Researcher: The target is an FHA domain-containing protein from Pseudomonadota, possibly a single domain of it: MALTDVQKADVDAPYIDGELIPVPAAAGELIPAGTIVCINADGLAVGGQVAPDLVYAGRAEERADNTGGGNGDIPVLVRRHKAFRWANDGTVTQAALGKRIFILDNRTLTNAAGIDDTTHSPSGVVVMLASDGVWTE

The starting design is a 71-residue minibinder: HLSPAERAEIRRQIEQYERELRRLSRQMERLYREMRRQGGGTAAQRAEFYALAWQAMDVYQKAYAAARRLQ

Where do they meet?

Modeller: Two binder helices cover target strands bearing the nonpolar L20, P22, V23, P24, P75 and L77, bordered by charged residues. All structures and effects here come from structure prediction, and real binding may differ.

Researcher: What does the binder mutation Y64F do?

Modeller: Y64, in helix 2, rests on target D42 and G43 and hydrogen-bonds to the backbone of A41 and G43. The mutation is predicted to improve binding and enters the parent sequence, our best design so far. F64 keeps the packing, suggesting the hydroxyl was dispensable.

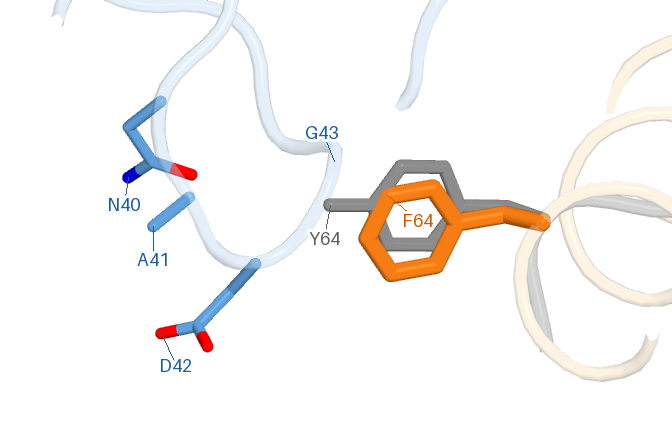
Y64F near target A41, D42 and G43, with the old side chain gray, the new orange and target residues blue. These views use one predicted model apiece and draw its polar contacts as dashes; only those that persist from model to model count as bonds in the text.

Researcher: And Y32F with F64Y?

Modeller: Y32, in helix 1, touches target L20 and hydrogen-bonds to E61; F64 lies against target D42 and G43. This step is predicted to impair binding severely, leaving no reliable pose. Losing the E61 bond may compound the reversal at 64.

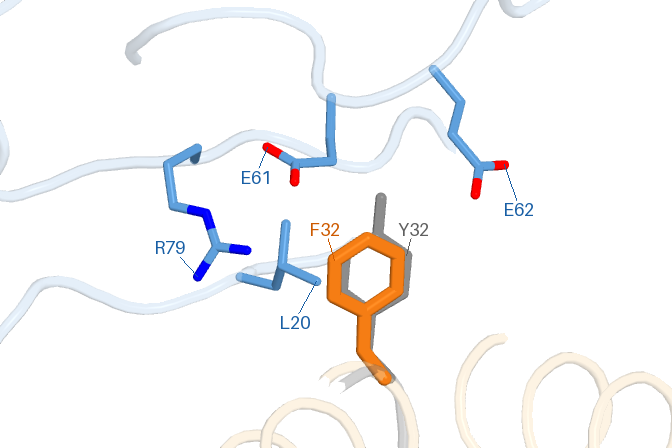
Y32F overlaid on the earlier pose, near target L20 and E61.

Researcher: What about A53R and Q61N in helix 2?

Modeller: A53 grazes target P22 and L77, while Q61 sits on target P24. Together the mutations are predicted to impair binding. R53 presses against target P22, P75 and L77, but N61 only brushes P24, and binder M28, Y50 and W54 lose contacts. Arginine may crowd the interface.

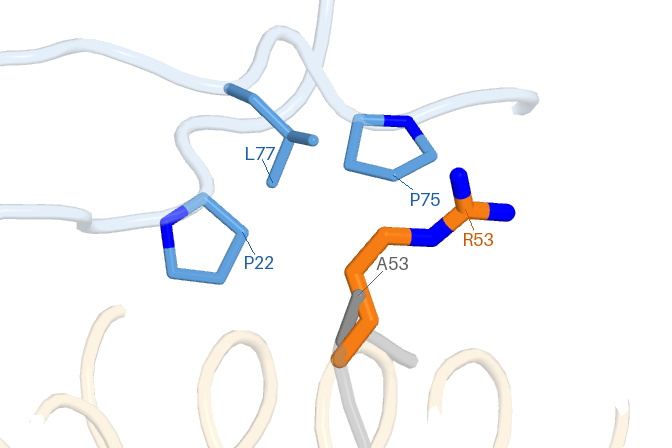
A53R beside target P22, P75 and L77.

Researcher: How does R22D fare?

Modeller: R22, in helix 1, has no lasting target contact. Predicted binding is essentially unchanged, so the parent sequence stays. D22 finds no partner either, though binder Y60 gains packing against target G43.

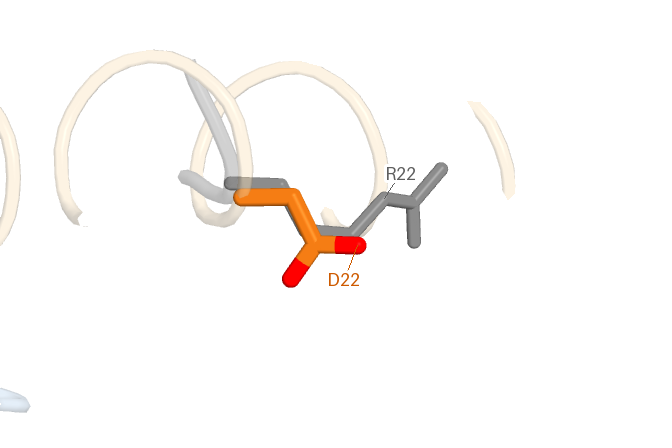
R22D, with no target residue close enough to draw.

Researcher: And F49L with R68Y?

Modeller: At opposite ends of helix 2, F49 contacts target L77 and R68 forms a salt bridge with target D42. The pair is predicted to impair binding greatly, and the binder's placement becomes uncertain. Reduced nonpolar coverage or the lost charge pair could be responsible.

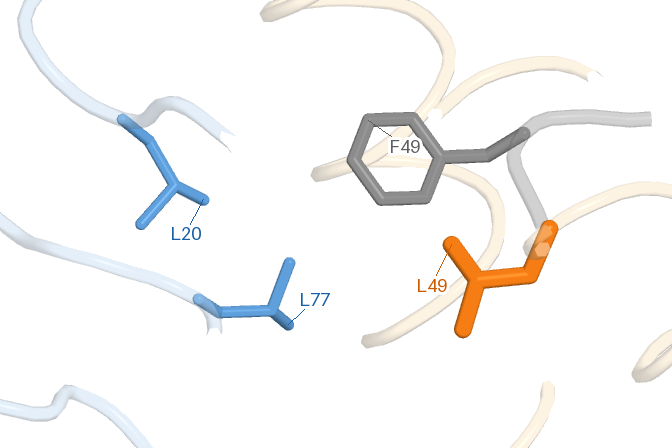
F49L near target L20 and L77.

Researcher: What happens with E29Y and M57V?

Modeller: E29, in helix 1, pairs with target R79; M57, in helix 2, covers target V23, P24 and P75. Predicted binding is badly impaired, with no dependable pose. Tyrosine cannot make the salt bridge, and valine lacks methionine's reach; either might matter.

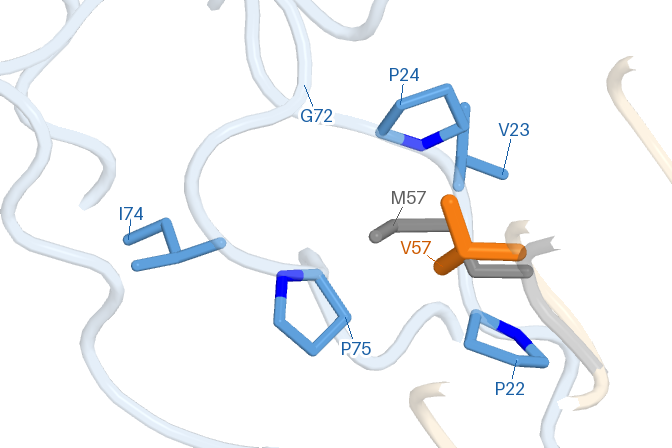
M57V overlaid on the earlier pose, near target V23, P24 and P75.

Researcher: What does Y60N do?

Modeller: Y60, in helix 2, lies on target V23 and P24 and hydrogen-bonds to the G43 backbone. This mutation alone is predicted to impair binding sharply, and no convincing pose remains. A small polar amide probably cannot replace a ring on this nonpolar patch.

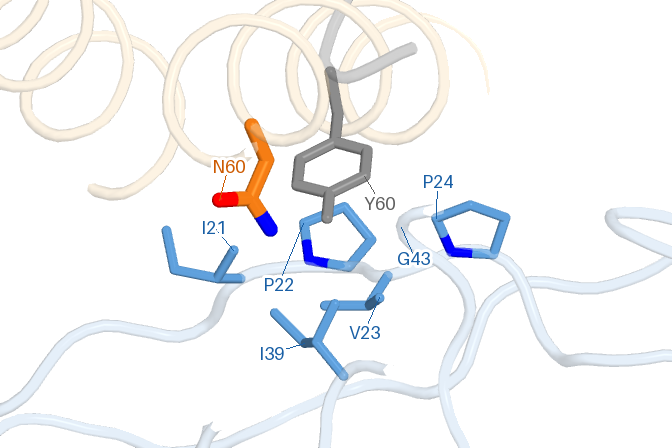
Y60N near target V23, P24 and G43.

Researcher: And M28I with M57W?

Modeller: M28, in helix 1, touches target P22, while M57 spans target V23, P24 and P75. The step is predicted to impair binding heavily, leaving the arrangement unresolved. Flexible methionines may fit where branched or bulky replacements cannot.

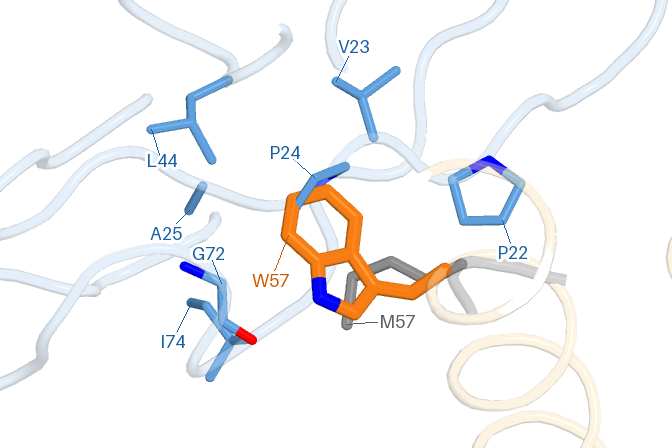
M57W overlaid on the earlier pose, near target P22, V23 and P24.

Researcher: How about S25A and M28G in helix 1?

Modeller: S25 hydrogen-bonds to the target's L20 backbone, and M28 rests on target P22. These mutations are predicted to impair binding. A25 merely skims target E19, L20 and I21, and G28 loses steady contact, although binder Y32 and Y60 gain contacts. The lost bond, lost packing or glycine's weak helix preference could each contribute.

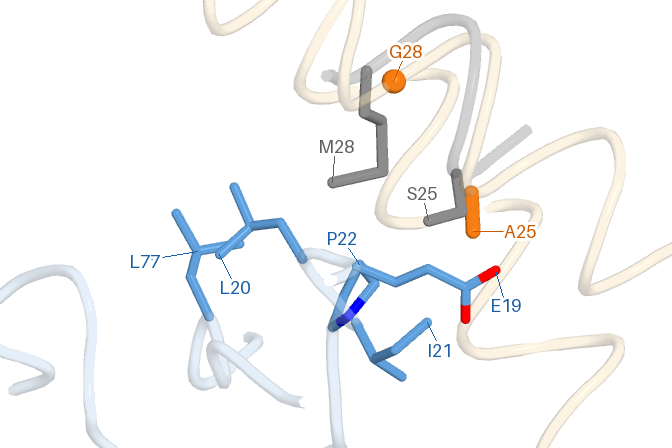
S25A and M28G near target L20, I21 and P22.

Researcher: What of Y32V with A53R?

Modeller: Y32 engages target L20 and E61; A53 lightly meets target P22 and L77. Binding is predicted to be greatly impaired, with no trustworthy pose. Valine gives up both ring and hydroxyl, and arginine may again be too large.

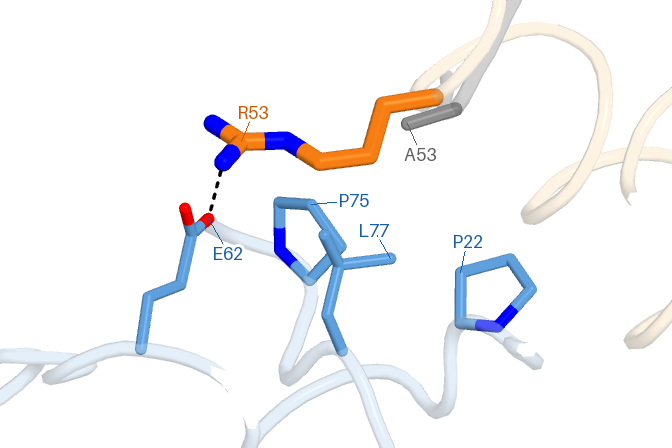
A53R near target P22, E62, P75 and L77.

Researcher: And Y60F with R68K?

Modeller: Y60 covers target V23 and P24 and bonds to G43; R68 pairs with target D42. This step is predicted to improve binding, and both mutations join the parent sequence. F60 loses the hydrogen bond but adds target I21 and I39 to its packing. K68 loses the salt bridge and just grazes target A41, which binder F64 now contacts. Broader nonpolar burial is a plausible reason, though neither mutation is isolated.

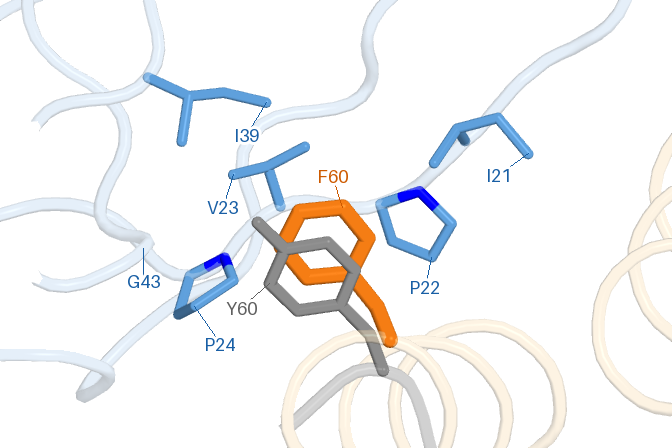
Y60F among target I21, V23, P24 and I39.

Researcher: What do E18L and R22D do together?

Modeller: Neither E18 nor R22, both in helix 1, steadily touches the target. The combination is predicted to improve binding and is carried forward. L18 makes no lasting contact, but D22 meets target I16 and hydrogen-bonds to the D17 and G18 backbone. Binder S25 gains target G18, while binder E29 approaches the like-charged target E19. Aspartate may anchor this loop, yet R22D alone changed little earlier, so L18 or the intervening mutations probably matter.

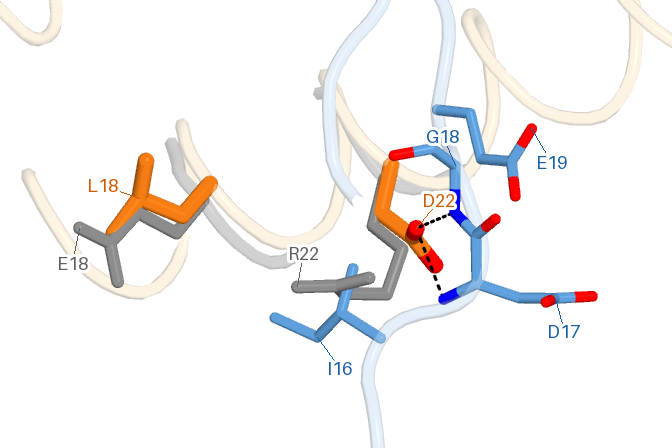
R22D and E18L, with target I16, D17, G18 and E19.

Researcher: And E29K with Y50F?

Modeller: E29 bridges to target R79 near E19, and Y50, in helix 2, hydrogen-bonds to target E62. The pair is predicted to impair binding drastically, without a reliable pose. Lysine might suit E19 but repel R79, and phenylalanine cannot make the E62 bond.

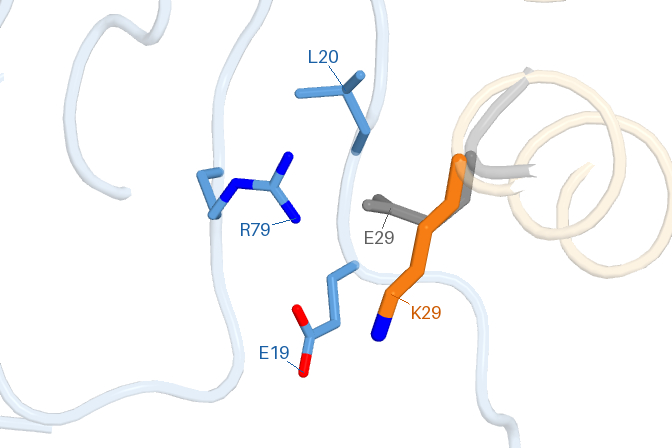
E29K overlaid on the earlier pose, near target E19, L20 and R79.

Researcher: How does A53N fare?

Modeller: In the current parent sequence, A53 nestles against target P22. The mutation is predicted to impair binding. N53 contacts target P75 instead, and binder Y50 loses its bond to target E62, as with A53R and Q61N. This spot seems to suit a small nonpolar residue.

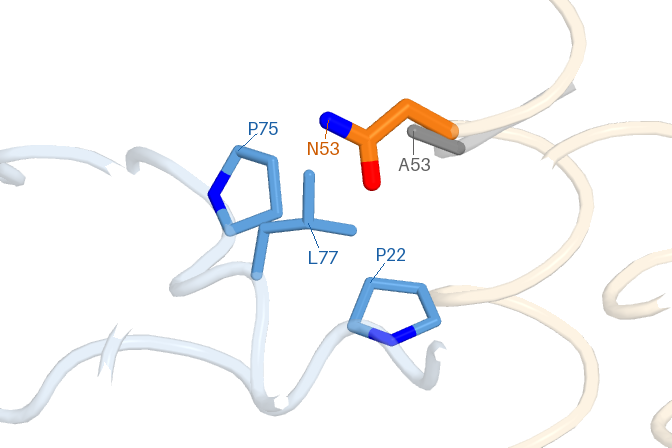
A53N beside target P22, P75 and L77.

Researcher: What about E34A and A66G?

Modeller: Neither binder residue holds a target contact. Predicted binding stays about the same, and neither mutation is kept. Both positions still lack partners, which may explain the tolerance. Elsewhere, binder M28 reaches target L20, and target D17 gains a salt bridge with binder R26 but nears the like-charged binder D22.

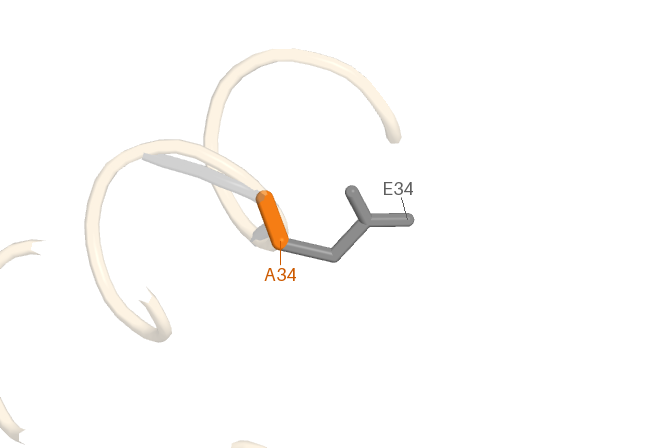
E34A, with no target residue close enough to draw.

Researcher: And R26N with F64V?

Modeller: R26, in helix 1, brushes target D17 and G18; F64 covers target D42 and G43. The step is predicted to impair binding strongly. N26 keeps the glancing contacts, while V64 retains only G43. Losing the ring may matter, but these modest contact changes do not fully explain the drop.

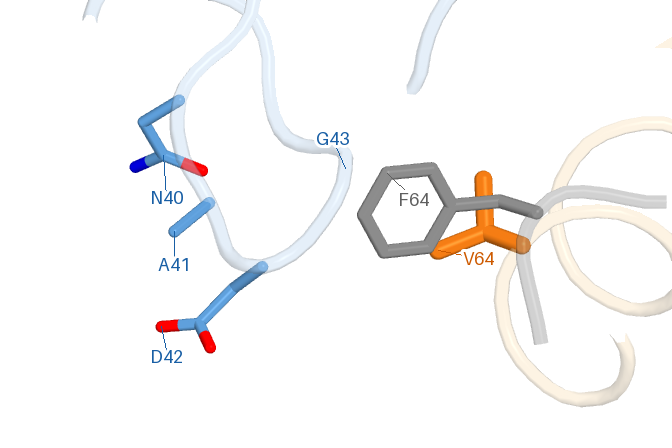
F64V near target D42 and G43.

Researcher: Which design comes out best?

Modeller: The one carrying E18L, R22D, Y60F, Y64F and R68K, which together are predicted to improve binding greatly over the start: HLSPAERAEIRRQIEQYLRELDRLSRQMERLYREMRRQGGGTAAQRAEFYALAWQAMDVFQKAFAAAKRLQ

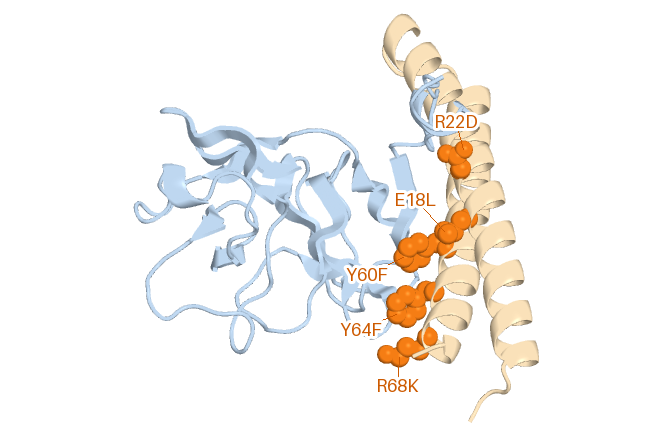
The final complex, with the target pale blue, the binder pale orange and side chains that differ from the start as orange spheres.

Researcher: What does this target want from a binder?

Modeller: The predictions favor a nonpolar face over the target's strands: flexible methionines at binder positions 28 and 57, small alanines at 53 and 56, and aromatic F49 and W54. Phenylalanine suits 60 and 64, where packing appears to count for more than tyrosine's hydrogen bonds.

Around that face, they favor short polar binder residues, D22 and S25, bonding to target backbone, with E29, Y32 and Y50 meeting target R79, E61 and E62 respectively. They disfavor enlarging 53, shrinking the rings, replacing the methionines or removing those polar partners, although much of that evidence comes from paired mutations.